# Shaping a nanobody to the surface of a PhoH-like protein

How does a protein grip a surface that is partly oily and partly polar? On this PhoH-like protein from Ackermannviridae, the site combined a helix bearing aromatic rings and charges with loops rich in amides. A nanobody had to cover the rings without stranding polar groups that would otherwise bond to water.

The target sequence: MGKGIHEGNMRKSDRKRQANEKADEFERFEKGHFKFEPFQPKTENQSELFYQAHSANMVIAVGPAGTGKSICEAAAAAKLIADKQIDQIILTRNPLPTGRTTGFNPGTAEEKLLPWLSPILSNLKKVMKTDKGNDGFFNYLMSKCAVKMLELESVKGSSFDDAFIIVEECQEMEIESLKNLTTRTGENTTIVLNGDISQTNSKLRTGDFDRFVEAVKANNKLIQEKAESGETLEPWEQYIPVIEFTKEDVVRSGLCRQMLEIFDRYAL

The starting nanobody: QVQLQESGGGLVQAGGSLRLSCVASGRLSPDEANVWFRQAPGKERKFVAAIKREMLFYAESVKGRFTISRDNAKNTVHLQMNSLKPEDTAVYYCHSYSKRTRDTYWGKGTQVTVSS

In silico complex, binder last:
Amino acid sequence: MGKGIHEGNMRKSDRKRQANEKADEFERFEKGHFKFEPFQPKTENQSELFYQAHSANMVIAVGPAGTGKSICEAAAAAKLIADKQIDQIILTRNPLPTGRTTGFNPGTAEEKLLPWLSPILSNLKKVMKTDKGNDGFFNYLMSKCAVKMLELESVKGSSFDDAFIIVEECQEMEIESLKNLTTRTGENTTIVLNGDISQTNSKLRTGDFDRFVEAVKANNKLIQEKAESGETLEPWEQYIPVIEFTKEDVVRSGLCRQMLEIFDRYAL
Amino acid sequence: QVQLQESGGGLVQAGGSLRLSCVASGRLSPDEANVWFRQAPGKERKFVAAIKREMLFYAESVKGRFTISRDNAKNTVHLQMNSLKPEDTAVYYCHSYSKRTRDTYWGKGTQVTVSS
């Protein structure tokens, strides 16, 4: 009777075999010999975000949670890094104090940021699931430090090349932080700004992201009008995609859609 | 300096087909995104379809009905539009964008009108 379920102590030969299998898997990932499970956007806004995240240098995505913003961005980042078009994925947000921040939080920057960034990290893991149903490629990237969780101060003071930068909760940012972050983008780098401008939060919302988004939309309109009149655009006259998600973009959870209807209907 | 010229627009009955073409004055690069946008009267330009390297992208409203393709030998991007609906009525714009150089180019547009 081959009863192996109680072997809590792995034999030395079993541990060596597992290590060799992991090394072989990492070599496959390094050579690009793998495939992801298929990803398909489900709504118009998701389809545009997915395209723009592959192609633009900056994308602004606004709207409530559960609308598919983060999964589309994660899927774009995953494809770009798997195809070696970028070297790193950077996840960041403003870790706003709740009035209890002491500045003496022990642990690495990643350990401090994990609770705040775990949703987008989970989305990356989900979209990086291989066609064999495992997380091997995600684990490979993590082992290479190719997925980084950085404090906003570190990101806005630096220029990153060959990167995909996802900035969460931009409605919590001040205008000077938005300026520094958006004027120092590196070569071959995409920055995605995620926020929710419809949500009221008297403690955390600065209003600066709202003003920034409106300025970008106004400038996009001027660029469009200039192009329609036949005028030549200058190299700095670039359209910056702003994709506005609504409750119509909620596909997967009937409860999430229902809650958005309630909040919208009763002005909450 | 690249110039983009659209052609193939027109009036068509619902259920019909059109094929749009966009000819570039310079050689198209696989690393450039070649895009079709459309704009209905009084509305913002909306993404329709794009091709970049071997990736194809479609707006959900056109998926399964429209097909984008690129002919690098002729520096031409095509949009095959099948099963057309009145809501597809718009000016269709060809667009080219390089993420590396940030060069952007727009065509002047071609009108597509789908009658019911």

All structures and binding effects described here were predicted by computation, not measured. Residues are numbered sequentially along each chain, not by an antibody scheme. Each variant was built on and compared with the best design so far, called the template.

## 1. A33I + V35Y + K52Y + F57M

These swaps in CDR1 and CDR2, the first and second binding loops, were strongly disfavored by the calculation. In the template, the binder's Ala33 and Val35 lay against target Tyr51, Lys52 hydrogen-bonded to the backbone of target His54, and Phe57 covered target Phe50, Tyr51 and His54. The variant had no reliable binding arrangement. Crowding Tyr51 while removing a neighboring ring may have spoiled the fit.

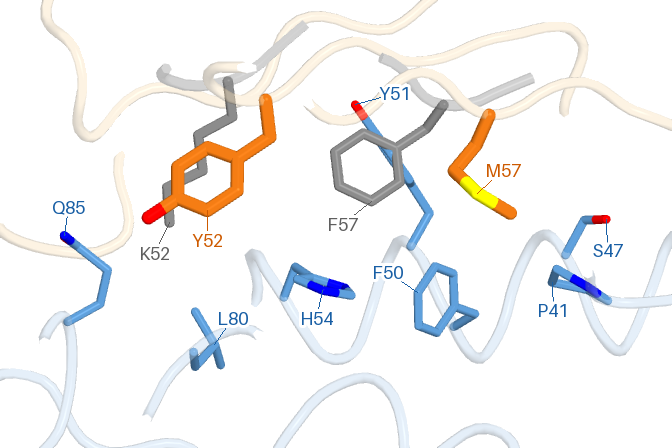
F57M and K52Y near target Phe50, Tyr51 and His54, with old side chains gray, new ones orange and target residues blue. Dashes in these pictures mark polar contacts in a single prediction; the discussion ignores those that don't recur across predictions.

## 2. F57V + K99T + R102A

The predicted effect was strongly negative, and the model could not place the binder with confidence. Besides losing Phe57, the variant shortened long CDR3 side chains: Lys99 had hydrogen-bonded to target Thr190, and Arg102 to target Thr185. Both the helix and the polar patch plausibly lost support, so no single swap could be blamed.

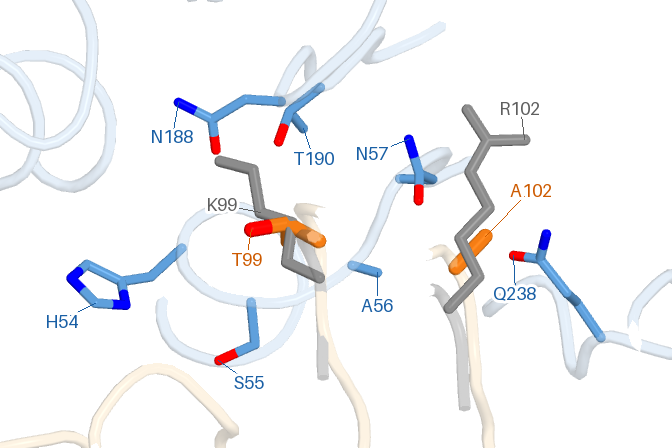
K99T and R102A near target Asn57, Thr190 and Gln238.

## 3. A33I + V35I + Y58Q

This combination was expected to hurt binding. Both CDR1 isoleucines still touched target Tyr51, and Ile33 also reached Ser55. In CDR2, Gln58 only grazed target Ser47, as the tyrosine had. New hydrogen bonds appeared elsewhere, but the binder's Arg53 left target Gln85 and its Glu60 left target Lys42. Extra bulk over Tyr51 may have shifted the seating.

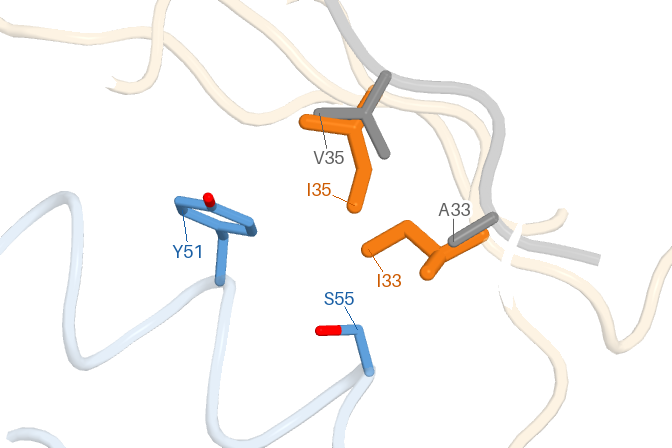
A33I and V35I beside target Tyr51 and Ser55.

## 4. M55L + T104S

The calculation favored this pair, and it became the template. In CDR2, Leu55 kept methionine's contact with target Lys79 but gave up His54. In CDR3, Ser104 settled against target Gln238, which threonine had merely brushed, while the binder's Tyr97 gained contact with target Ser55. Dropping threonine's methyl group may have allowed a closer approach, though the leucine could equally have contributed.

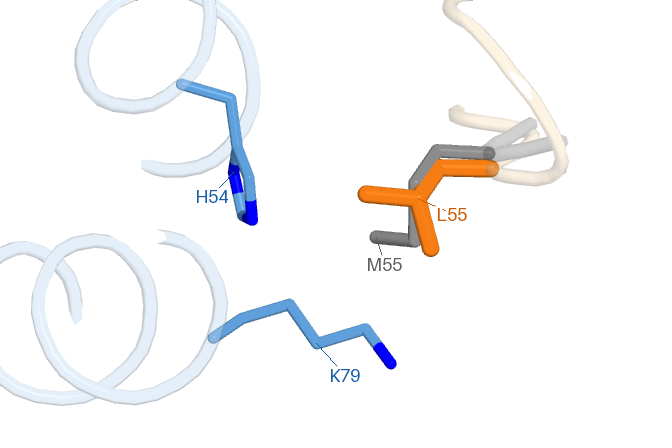
M55L beside target His54 and Lys79.

## 5. Y58S + S104K

Here the predicted effect was sharply negative, with no dependable pose. The binder's Tyr58 had made only glancing contact with target Ser47, and Ser104 had rested against target Gln238. The swaps removed a ring and added a long, charged chain, but these modest contacts did not explain so large a loss.

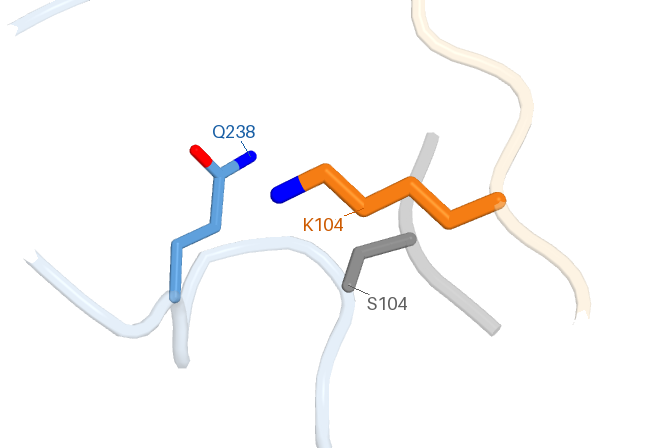
S104K beside target Gln238.

## 6. F57G + A59P + R100N

The calculation heavily disfavored this variant and found no convincing placement. Glycine removed the CDR2 ring that had covered the target's aromatic patch. Proline restricted the backbone nearby, where Ala59 had skimmed target Glu44 and Ser47. In CDR3, Arg100 had only brushed target Asp162 and Asn188, making disruption of CDR2 the likelier cause.

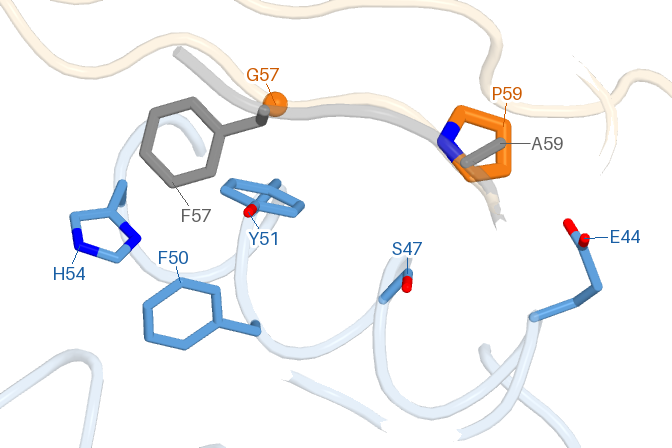
F57G and A59P near target Glu44, Ser47, Phe50, Tyr51 and His54.

## 7. P30S + E32N + N34M + S98N

These swaps were expected to help and were carried into the template. The CDR1 positions made no lasting target contact before or after, and Asn98 in CDR3 lost serine's faint touch on target Asn57. The binder's Tyr97 traded its contact with target Ser55 for a hydrogen bond to Gln238. The benefit may have come indirectly, through loop shape; direct contacts did not account for it.

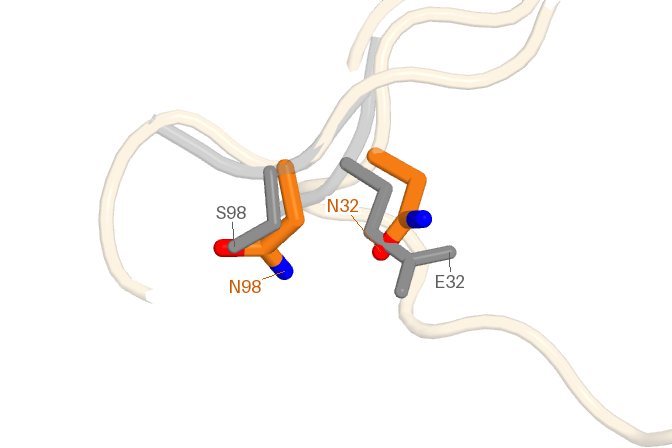
S98N and E32N, with no target residue close enough to be drawn.

## 8. L55V + A59R + Y97H + K99F

The predicted effect was large and negative. In CDR2, Val55 still touched target Lys79, and Arg59 gained a salt bridge with target Glu44. In CDR3, however, His97 lost tyrosine's hydrogen bonds to target Asn57 and Gln238, touching Ser55 instead. Phe99 lay against target Asn188, without lysine's bonds to Asn57 and Thr190. The new charge pair apparently could not compensate for that polar network.

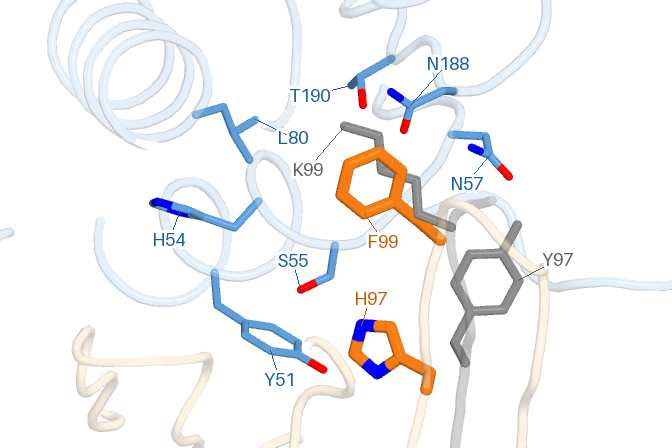
K99F and Y97H near target Ser55, Asn57, Asn188 and Thr190.

## 9. V35S + K52L + R102Y

This variant was favored by the calculation and became the template. Ser35 kept valine's contact with target Tyr51 and added a hydrogen bond to it. Leu52 exchanged lysine's bond to the target backbone for close contact with His54 and Ser55. Tyr102 lost arginine's bond to target Thr185 but lay against Asn57 and preserved the backbone bond to Gln238. A small hydroxyl partner for the tyrosine and a nonpolar cover for the helix both made chemical sense, though neither was tested alone.

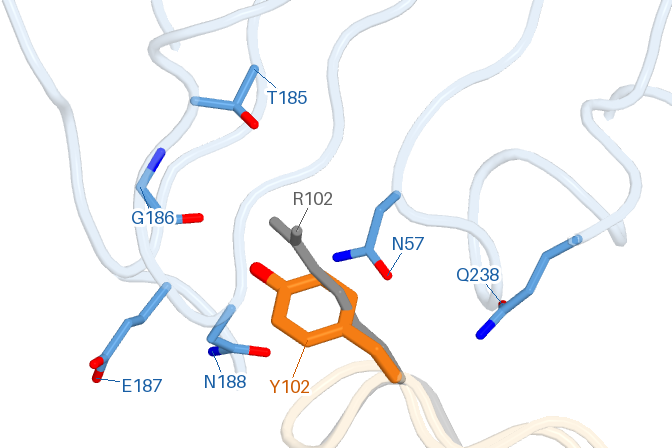
R102Y near target Asn57, Thr185 and Gln238.

## 10. R53N + F57I + K99T + Y102Q

These swaps were expected to hurt badly. In CDR2, Asn53 lost arginine's contact with target Gln85, and Ile57 touched Ser47, Phe50 and Tyr51 but no longer His54. In CDR3, Thr99 bonded to target Gln85 instead of Asn57 and Thr190, while Gln102 moved from Asn57 and Gln238 to Asn188 and Thr189. The changed partners suggested a binder that had slipped into a poorer position.

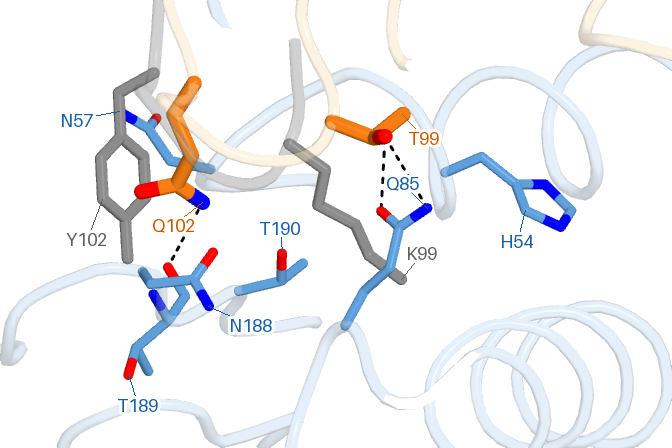
K99T and Y102Q near target Asn57, Gln85, Asn188, Thr189 and Thr190, with the old binder laid onto the new pose.

## 11. Y102R + S104R

The predicted effect was about neutral, so the template stayed. Arg102 kept the backbone bond to target Gln238 but lost contact with Asn57. Arg104 hydrogen-bonded to target Gln238 and the backbone of Tyr239, while the binder's Arg100 lost a salt bridge with target Asp162. Gains and losses may have cancelled. A long, positive side chain could evidently fit at 104, which left variant 5 unexplained.

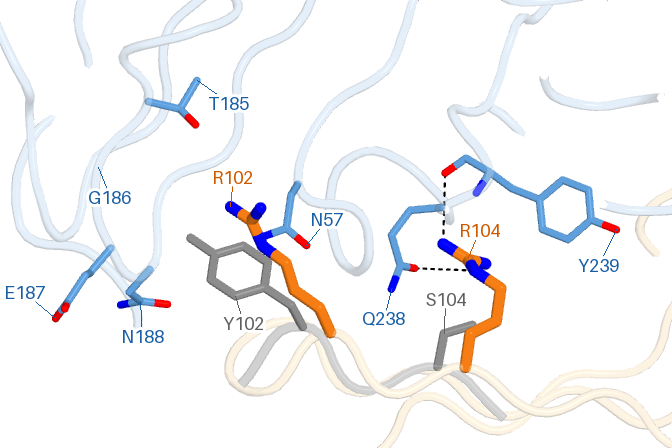
Y102R and S104R near target Asn57, Gln238 and Tyr239.

## 12. L52Y + R100Q + Y102F + S104D

The calculation was largely indifferent to this set, and it was not kept. Tyr52 preserved leucine's contacts and added a hydrogen bond to target Gln85. Gln100 exchanged the salt bridge with target Asp162 for a hydrogen bond to Asn188. Phe102 matched tyrosine's contacts, suggesting that the hydroxyl was dispensable. Asp104 bonded to the backbone of target Tyr239, so either charge could be accommodated there.

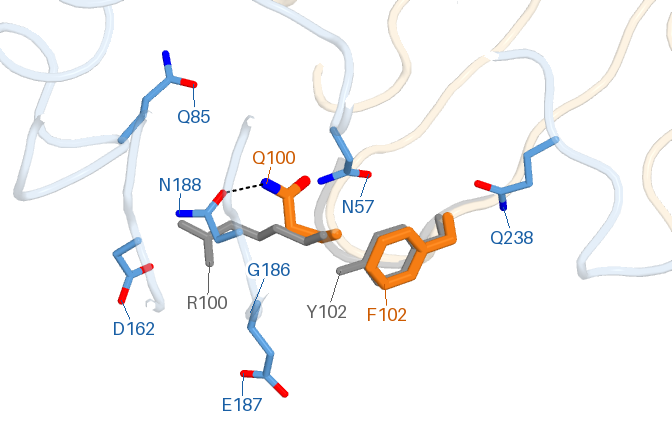
Y102F and R100Q near target Asn57, Asp162, Asn188 and Gln238.

## 13. Y58S + Y102L

Predicted binding changed little, leaving the template in place. Ser58 retained the bond to target Ser47 that Tyr58 had by then formed, and Leu102 retained the bond to Gln238 while losing contact with Asn57. Both bonds came from the binder's backbone, which probably explained why different side chains could serve.

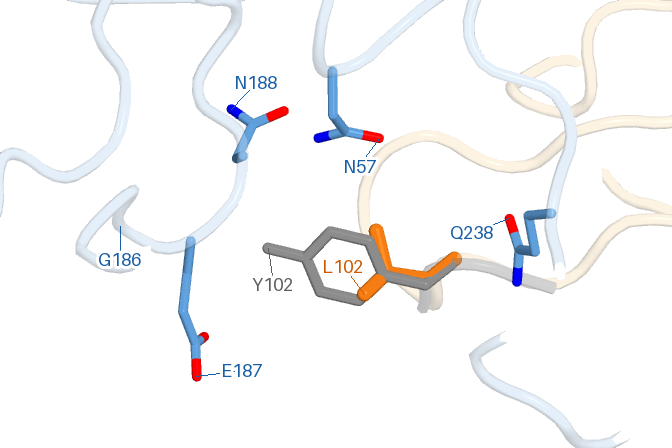
Y102L near target Asn57 and Gln238.

## 14. L55M + Y102R + S104N

These swaps were expected neither to help nor to hurt, and were not adopted. Met55 regained contact with target His54, Arg102 bonded to target Thr185 and the backbone of Gly186, and Asn104 stayed against Gln238. The binder's Glu54 also moved clear of the like charge on target Asp83. The contacts did not explain why these apparent gains brought no advantage.

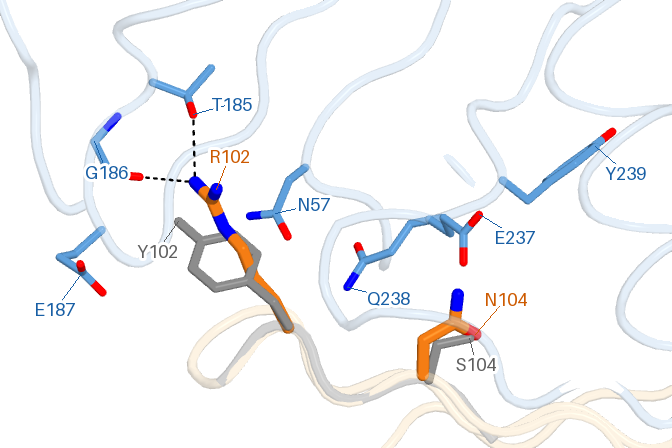
Y102R and S104N near target Thr185, Gly186 and Gln238.

## What the target wanted

The best design was variant 9, which also carried the swaps of variants 4 and 7. The calculation favored it greatly over the start and modelled its interface with confidence.

Its sequence: QVQLQESGGGLVQAGGSLRLSCVASGRLSSDNAMSWFRQAPGKERKFVAAILRELLFYAESVKGRFTISRDNAKNTVHLQMNSLKPEDTAVYYCHSYNKRTYDSYWGKGTQVTVSS

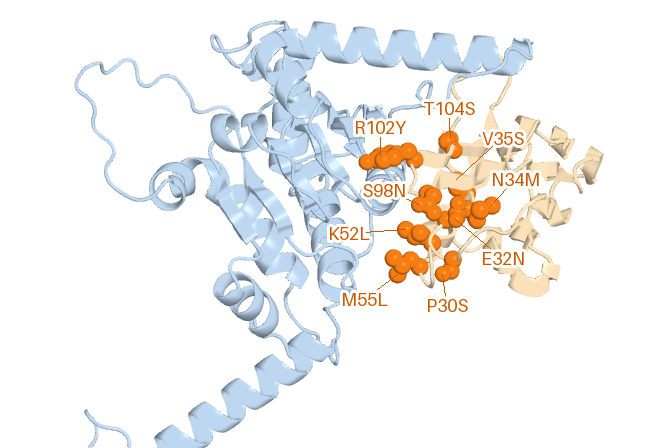
The final complex, with the target pale blue, the binder pale orange and side chains that differ from the start as orange spheres.

On the target helix, the predictions favored the binder's Phe57 across Phe50, Tyr51 and His54, with framework Phe47 alongside. They favored small residues facing Tyr51, namely Ala33 and hydrogen-bonding Ser35, with leucine or tyrosine at 52 and leucine or methionine at 55. Framework Glu60 and Ser61, never varied, held target Glu44 through hydrogen bonds.

On the polar patch, the predictions favored the binder's Tyr97 and Lys99, whose reach and hydrogen bonds suited target Asn57 and Thr190. Position 102 accepted aromatic residues, leucine or arginine, each keeping the backbone bond to target Gln238, and 104 accepted several polar side chains.

The predictions argued against enlarging the binder's residues 33 and 35 or replacing Phe57 or Lys99. Every variant that did so was disfavored, although each also carried other swaps.